The target was a DUF6362 domain-containing protein from Rhodospirillales.

Target sequence: MADITIEKIKQDLETAAYVDRLLPAVRAPKYRCCMPDIIYTPQEIVFMDKRPLKVRPNQEQISLWEQVMLEWLPILSVDERRLVWKRANRIPWKLLCREFGVSRQMLALRHEKALIKIQYGCLKCH

Starting nanobody, numbered sequentially along the chain: QVQLQESGGGLVQAGGSLRLSCAASGNTYSLKIMGWYRQAPGKEREFVAAISIYGRELYADSVKGRFTISRDNAKNTVYLQMNSLKPEDTAVYYCASFFSYYWGQGTQVTVSS

Predicted structure:
Amino acid sequence: MADITIEKIKQDLETAAYVDRLLPAVRAPKYRCCMPDIIYTPQEIVFMDKRPLKVRPNQEQISLWEQVMLEWLPILSVDERRLVWKRANRIPWKLLCREFGVSRQMLALRHEKALIKIQYGCLKCH
Amino acid sequence: QVQLQESGGGLVQAGGSLRLSCAASGNTYSLKIMGWYRQAPGKEREFVAAISIYGRELYADSVKGRFTISRDNAKNTVYLQMNSLKPEDTAVYYCASFFSYYWGQGTQVTVSS
């Protein structure tokens, strides 16, 4: 069996992030200040994936999204998930460096280490 | 921020059944995948079950075939139907968002022999 590559993991994360934006919001009864777990700034929204959002995902996309959310992202710490997910939504490195307060080189290393954790977790599951 | 409230725990004889509920409120992003963890005395917290907004279910091996997770998206509520309970299922059961970021207070389940 061929091992999943880091590049395939990146592609699958981007697809899952796109599918996640297609999903309907699930809401509790309305109270003021109900917010999503990951909050995007207006600058970040400008750079996010431009693919159409008024479509329904197909079953293959849903299954991939479920795999990413249920099997891959739980391997990561909270900060690693935030970094990986924002990159999967194509948010630029410079905005993320500002958010995380570290150099581009350090943040890129953290991102690569997180992808390797996902890759390793996939190998252990098989 | 998400607020999670568990209910339905209690004392039950081995072989019996309980149904846990978890009502969720707050940010909708974390409600797309919800689940249950449990922690027995002297043990680490362990995964029990999770369910996506599309209904895909995931179970720990120790509970497959006995536990069923379900959700009511209109009520933002997740249920754990626990059948054929064993003393080893005795634990505090926590409702959680899938990122393990938000936890309820927990509900005690005690299974007597």
């Amino acid at each position: 069996m061929a091992d999943i590559t880091i590049e395939k993991i990146k592609q699958d994360l981007e697809t899952a992030a796109y599918v996640d934006r297609l999903l309907p919001a699930v809401r509790a009864p309305k109270y003021r200040c109900c917010m999503p777990d990951i909050i995007y700034t207006p600058q970040e929204i400008v750079f996010m994936d431009k693919r159409p959002l008024k479509v329904r995902p197909n079953q293959e996309q849903i299954s991939l999204w479920e795999q990413v959310m249920l099997e891959w992202l739980p391997i990561l710490s909270v900060d690693e998930r935030r970094l990986v997910w924002k990159r999967a939504n194509r948010i630029p490195w410079k905005l993320l460096c500002r958010e995380f307060g570290v150099s581009r080189q350090m943040l890129a290393l953290r991102h690569e280490k997180a992808l390797i954790k996902i890759q390793y977790g996939c190998l252990k599951c098989h | 921020q998400v607020q999670l409230q568990e209910s339905g725990g209690g004392l039950v004889q081995a072989g019996g059944s309980l149904r846990l509920s978890c009502a969720a409120s707050g940010n909708t992003y974390s409600l797309k995948i919800m689940g249950w963890y449990r922690q027995a005395p002297g043990k680490e917290r362990e995964f029990v079950a999770a369910i996506s907004i599309y209904g895909r279910e995931l179970y720990a091996d120790s509970v497959k075939g006995r536990f069923t997770i379900s959700r009511d998206n209109a009520k933002n509520t997740v249920y754990l139907q626990m059948n054929s309970l064993k003393p080893e299922d005795t634990a505090v059961y926590y409702c959680a968002s899938f990122f393990s970021y938000y936890w309820g207070q927990g509900t005690q389940v005690t299974v007597s022999s």

All structures were computed rather than measured, and whether a replacement strengthened, weakened or maintained binding was likewise predicted computationally.

The first candidate carried R56->S in the binder's CDR2, where the arginine lay against target E66 and L70 and formed a salt bridge with E71. It ranked lower than the starting design, which remained the reference. No reliable binding pose emerged, probably because serine has neither the reach nor the positive charge to engage this acidic stretch of helix.

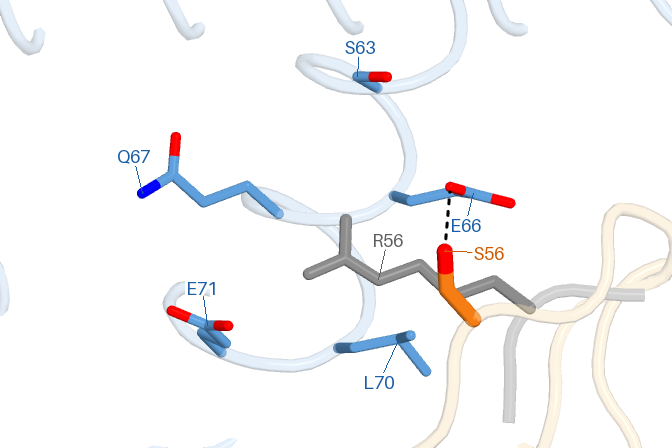
R56->S near target E66, L70 and E71, with the old side chain in gray, the new one in orange and target residues in blue. Each close-up shows one of several predicted models, with close polar atoms joined by dashes; the text follows the consensus of the predictions, so the two can differ.

Y54->W enlarged a CDR2 aromatic that nestled among target L23, I62 and W65. The replacement was computed to be unfavorable, and the binder could not be placed with confidence. The larger indole may have fitted poorly in a hydrophobic site that accommodated tyrosine.

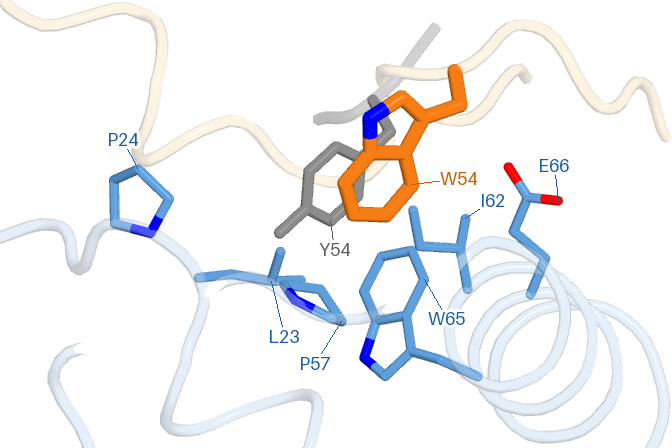
Y54->W with target L23, I62 and W65.

L58->N put a polar amide in place of a CDR2 leucine that rested on target L70. Predicted affinity increased greatly, and this candidate became the reference. The asparagine hydrogen-bonded to the backbone of L70 while touching both L70 and E71. The pose shifted, bringing the binder's framework F47 against target P74, and its F99 against target I38 and W85. The likely benefit was a backbone bond that a leucine side chain cannot make, together with the better seating that accompanied it.

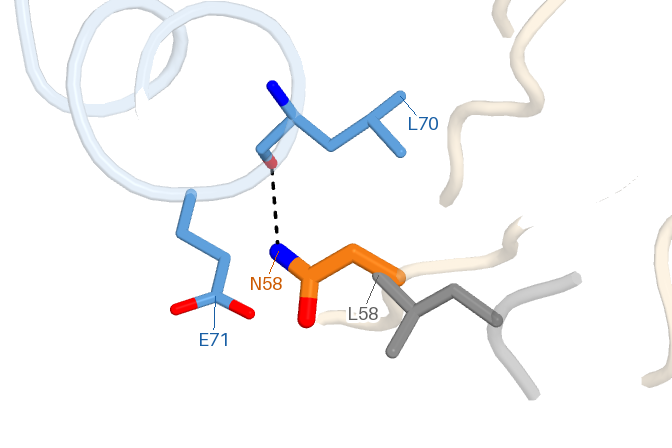
L58->N beside target L70 and E71.

I51->W/F98->D changed two loops. In CDR2, I51 only grazed target L70, whereas in CDR3, F98 contacted target M69, L73, P74 and R81 and bonded to R81 through its backbone. The candidate underperformed in silico. W51 still only grazed L70, D98 found no lasting partner, and in the shifted pose binder R56 lost its salt bridge to target E66. Either the added bulk or the exchange of a ring for a charge beside a hydrophobic surface could have been responsible.

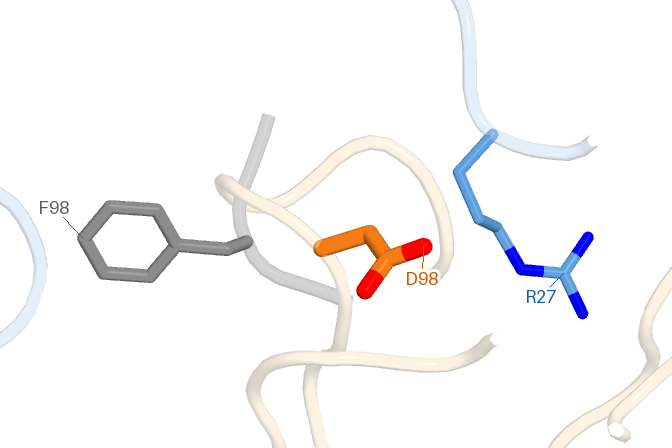
F98->D with target R27, the old binder overlaid on the new pose.

Y54->K/R56->L altered CDR2 twice. Y54 sat among target L23, I62 and W65, while R56 now formed salt bridges with E66 and E71, bonded to the backbone of S63 and lay along L70. The pair ranked far lower and yielded no trustworthy pose. Putting a charge at a hydrophobic site and a hydrocarbon at an acidic one plausibly mismatched both, although their shares could not be separated.

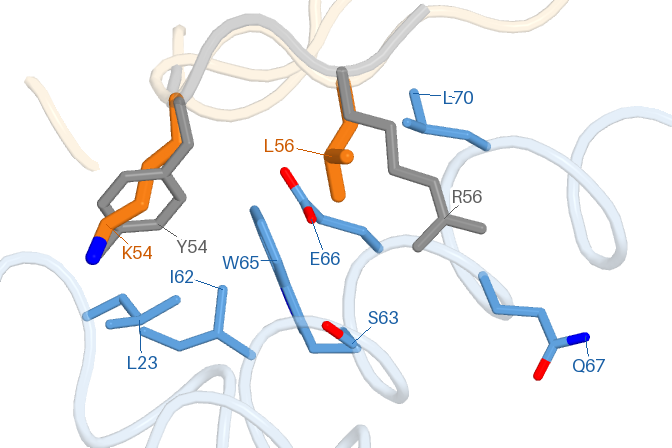
Y54->K/R56->L on the earlier design's pose, with target L23, I62, W65, E66 and L70.

In I33->K/N58->S, the CDR1 isoleucine had touched target W65, M69 and L70, and the CDR2 asparagine had supplied the bond to the L70 backbone. This combination was computed to be strongly unfavorable, with no dependable model of the complex. Lysine would be costly to bury among nonpolar side chains, and serine may have been too short to keep the bond.

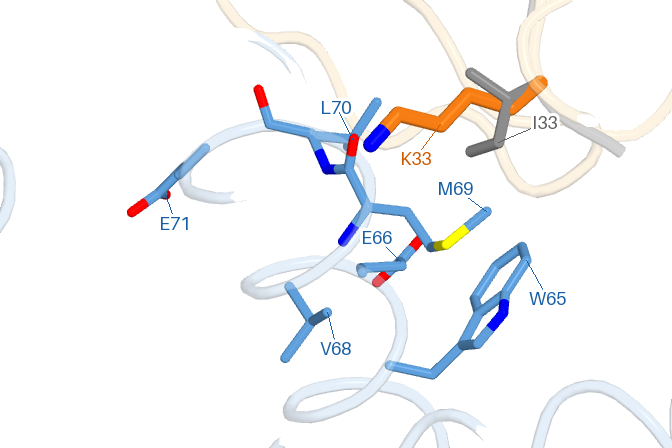
I33->K on the earlier design's pose, near target W65, M69 and L70.

The next candidate was K32->L/F99->A. In CDR1, K32 held target D20 by a salt bridge and a bond to its backbone, and also touched L23, P24 and W65. In CDR3, F99 spread across target D37, I38, M69, L73, R81 and W85. Predicted affinity decreased. L32 retained only W65 and A99 only D37, so both the lost charge pair and the lost aromatic surface were possible causes.

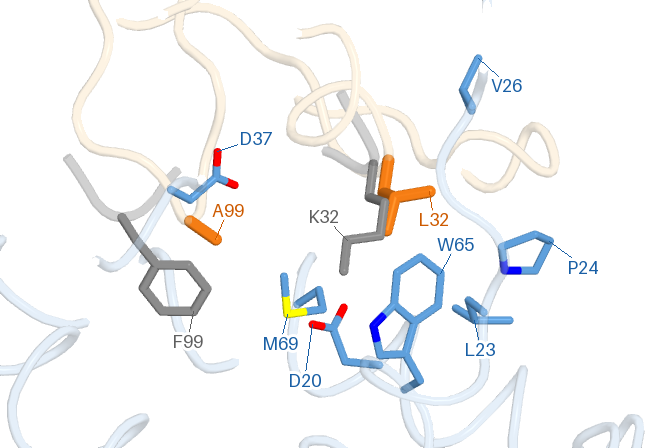
K32->L/F99->A with target D20, L23, D37, W65 and M69.

S100->Y replaced a CDR3 serine that merely brushed target D37 and V78. The ranking was essentially unchanged, and the reference was kept. The tyrosine leaned on target R81, but the pose moved and binder Y101 lost a hydrogen bond to target D79, so gain and loss may have cancelled.

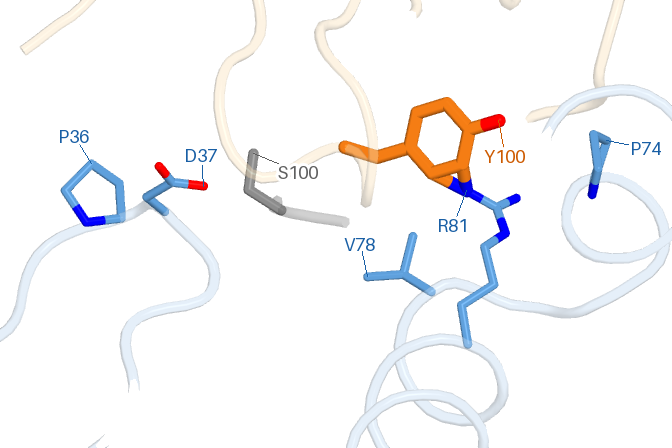
S100->Y among target D37, V78 and R81.

F99->A was then tried alone, removing the ring and its broad contact with the target, including M69, L73 and W85. It was computed to be roughly neutral. The alanine only skimmed M69, while the binder resettled with its Y29 against target A25 and its Y101 against target I38. An extensive contact had thus proved dispensable in the model, which made K32->L the likelier cause of the earlier pair's decline.

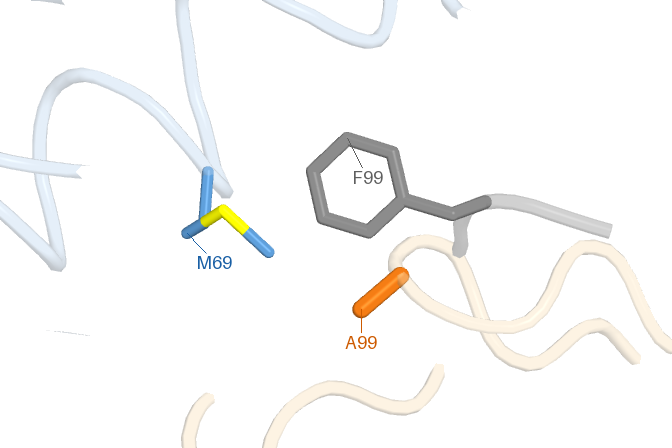
F99->A near target M69, the old binder overlaid on the new pose.

Y102->L changed a CDR3 residue with no persistent target contact. This candidate performed about as well as the reference in silico and was not carried forward. Leucine did not engage the target either. Some contacts of binder R56 and Y101 changed, evidently with little net effect.

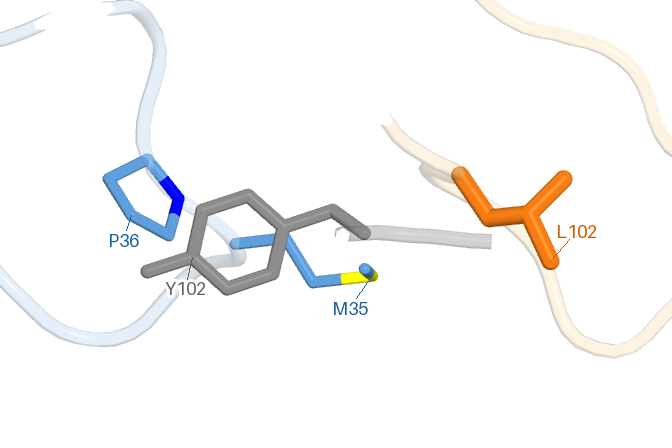
Y102->L with target M35 and P36.

F99->A/S100->Y combined two CDR3 replacements, removing the widely engaged phenylalanine and enlarging the serine that brushed target D37 and V78. The candidate outperformed the reference in silico and took its place. A99 lightly touched target M69, L73 and W85, Y100 had no stable contact, and the shifted pose brought binder I53 against target V26. Each replacement had been neutral alone, so the gain belonged to the combination. The contacts did not explain it well, though a change in loop shape was one possibility.

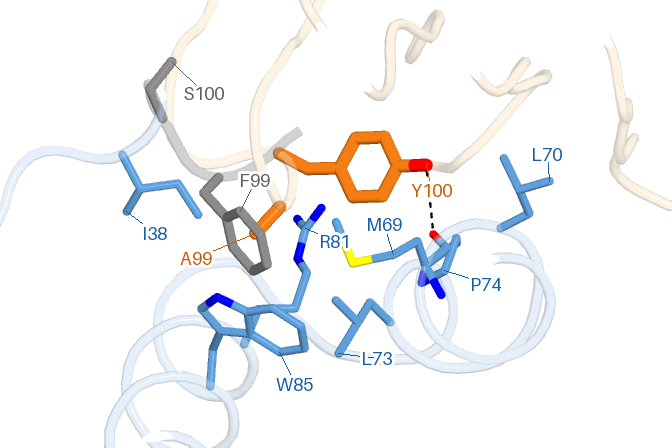
F99->A/S100->Y with target M69, L73, R81 and W85.

S30->G/I53->L involved a CDR1 serine that had no regular partner and the CDR2 isoleucine now resting on target V26. It ranked lower. G30 made only glancing contact with target A25, and L53 held V26 more loosely than isoleucine had. The different branching of leucine or the added flexibility of glycine might have accounted for the decline.

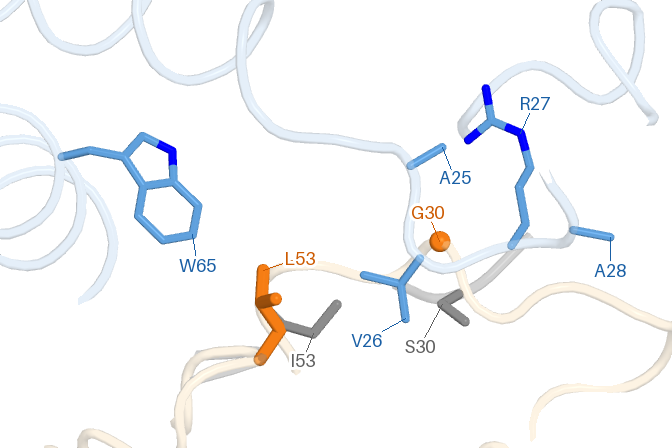
S30->G/I53->L near target A25 and V26.

Y100->G stripped away the recently introduced CDR3 tyrosine, which had no sustained contact with the target. Predicted affinity stayed about level, and the reference retained Y100. Glycine came just within reach of target V78 and R81. The ring itself therefore seemed unnecessary for the advantage of the reference.

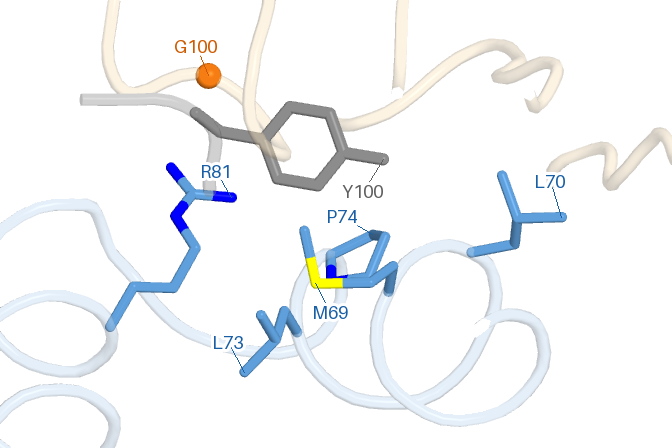
Y100->G with target L73, P74 and R81.

K32->L/Y54->R replaced the lysine paired with target D20 and the tyrosine lodged among target L23, I62 and W65. Predicted affinity decreased sharply. L32 kept only W65, while R54 left the hydrophobic site to form a hydrogen bond with target S63 and a salt bridge with E66. The pose shifted, and binder I53 lost target V26. The new polar bonds apparently could not make up for what the two original residues had provided.

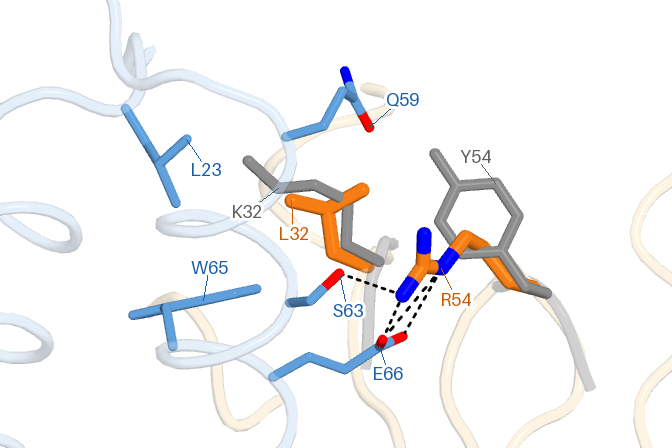
K32->L/Y54->R with target L23, S63, W65 and E66, the old binder overlaid on the new pose.

In S52->D/Y101->K, the CDR2 serine had hydrogen-bonded to target E66, and the CDR3 tyrosine had lain against target R81 and R82. The candidate underperformed by a wide margin in silico, and its pose was unresolved. Each replacement would set like charges together, aspartate by a glutamate and lysine by arginines, so repulsion at either site was a reasonable explanation.

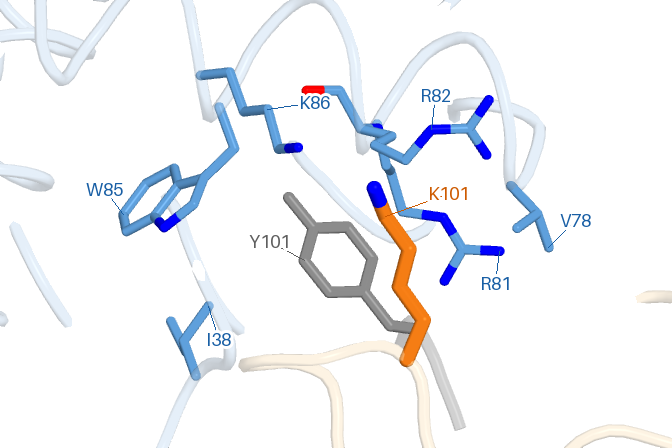
Y101->K on the earlier design's pose, near target R81, R82 and W85.

I33->T/Y54->I changed the two binder residues flanking target W65, with I33 also touching M69 and L70, and Y54 also touching L23 and I62. It ranked much lower, and no convincing complex was obtained. Threonine is smaller and more polar than isoleucine, and isoleucine lacks the flat face of tyrosine, so either could have left this hydrophobic patch poorly covered.

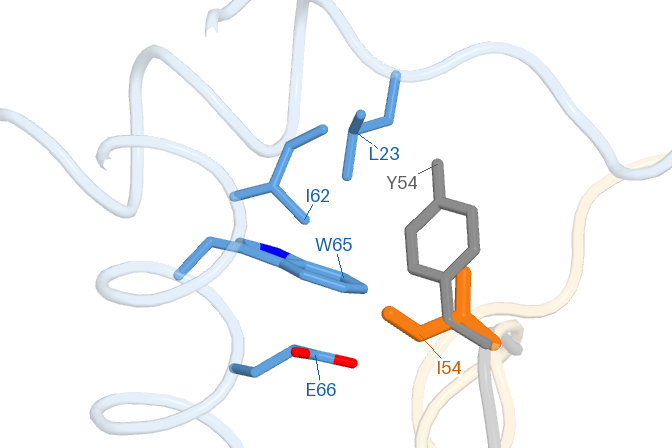
Y54->I on the earlier design's pose, with target L23, I62 and W65.

I51->Y enlarged the CDR2 residue at the fringe of target L70. On its own, this replacement was computed to be unfavorable. The tyrosine made no closer contact with L70, and the pose moved. As with the earlier tryptophan here, a large ring may have disturbed the support of CDR2, although the contacts did not establish this.

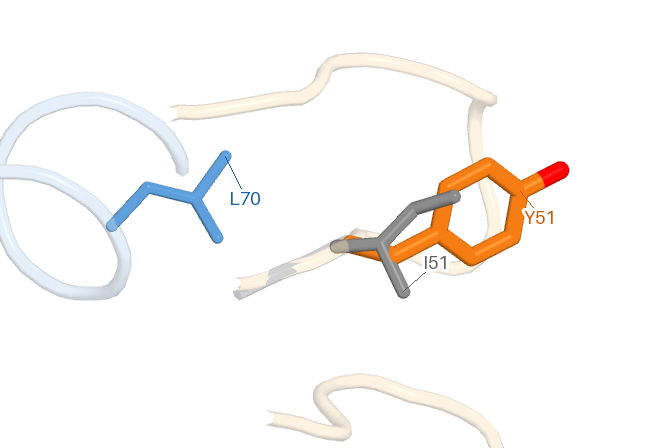
I51->Y beside target L70.

R56->E/F98->T reversed the charge facing target E66 and E71 and shrank a CDR3 residue that, in this reference, no longer touched the target consistently. Predicted affinity decreased steeply, and no credible pose remained. Repulsion from the glutamates was the natural suspect, in keeping with the other replacements of R56, but a contribution from T98 could not be excluded.

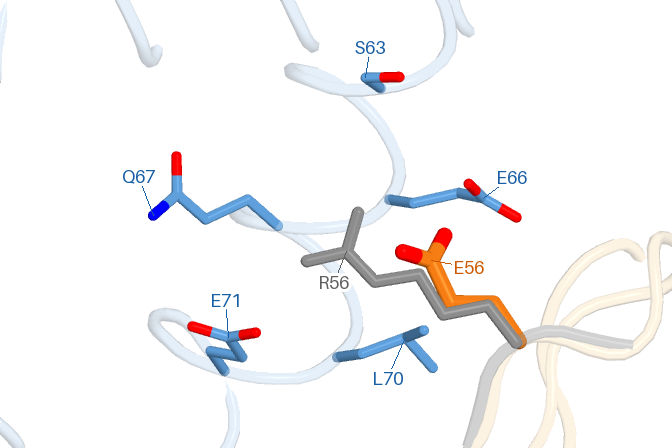
R56->E on the earlier design's pose, with target S63, E66 and E71.

Y29->R/E57->I changed a CDR1 tyrosine that contacted target C34 and a CDR2 glutamate that skirted target L70. The candidate ranked about level with the reference, which was retained. R29 touched target A25 instead, and I57 remained marginal to L70, suggesting that both positions were peripheral.

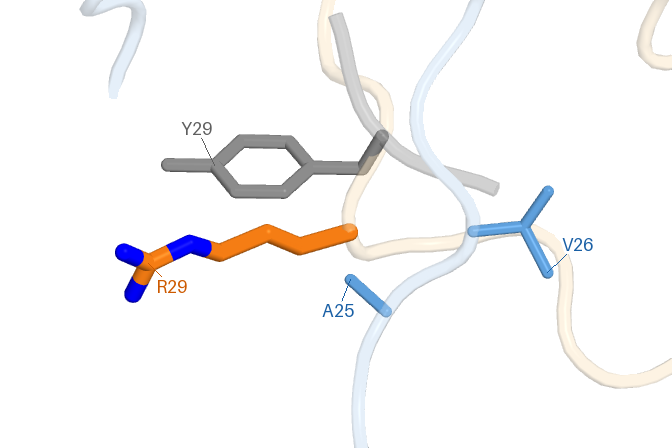
Y29->R with target A25 and V26, the old binder overlaid on the new pose.

The best design overall carried L58->N/F99->A/S100->Y. It ranked far higher than the starting nanobody, and its interface was predicted with moderate confidence.

Final sequence: QVQLQESGGGLVQAGGSLRLSCAASGNTYSLKIMGWYRQAPGKEREFVAAISIYGRENYADSVKGRFTISRDNAKNTVYLQMNSLKPEDTAVYYCASFAYYYWGQGTQVTVSS

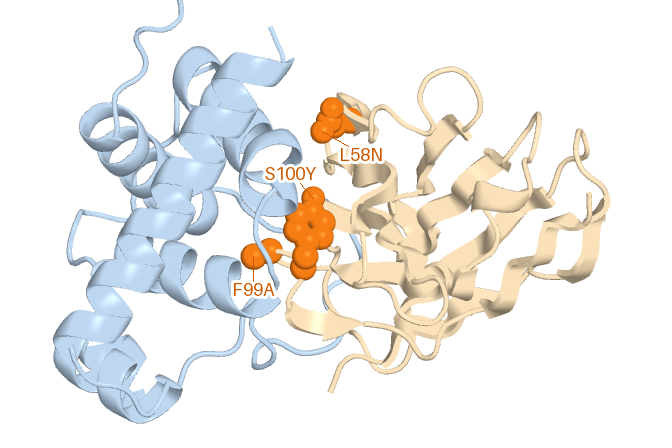
The final complex, with the target in pale blue, the binder in pale orange and side chains that differ from the start as orange spheres.

Taken together, the predictions favored a binder whose CDR1 and CDR2 matched both the hydrophobic and the acidic parts of the target's helical surface from I62 to E71. Around target W65, they favored tyrosine at binder position 54 and a nonpolar isoleucine at 33, though the latter was only changed in pairs. The acidic residues were best met by arginine at 56 for target E66 and E71 and, on less direct evidence, by lysine at 32 for D20 and a small hydrogen-bond donor at 52 for E66. The clearest single gain came from asparagine at 58, which reached the backbone of target L70.

In the final model, binder I53 also covered target V26, framework F47 met target P74, and framework Y37 and CDR3 Y101 engaged target R81. CDR3 was more forgiving at 99, 100 and 102, with A99 and Y100 favored as a pair, and binder positions 29 and 57 also tolerated change. The predictions argued against large rings at 51, even a slightly larger aromatic at 54, charges in the hydrophobic patch, loss of the positive charge at 56, and like charges facing the target's glutamates or arginines.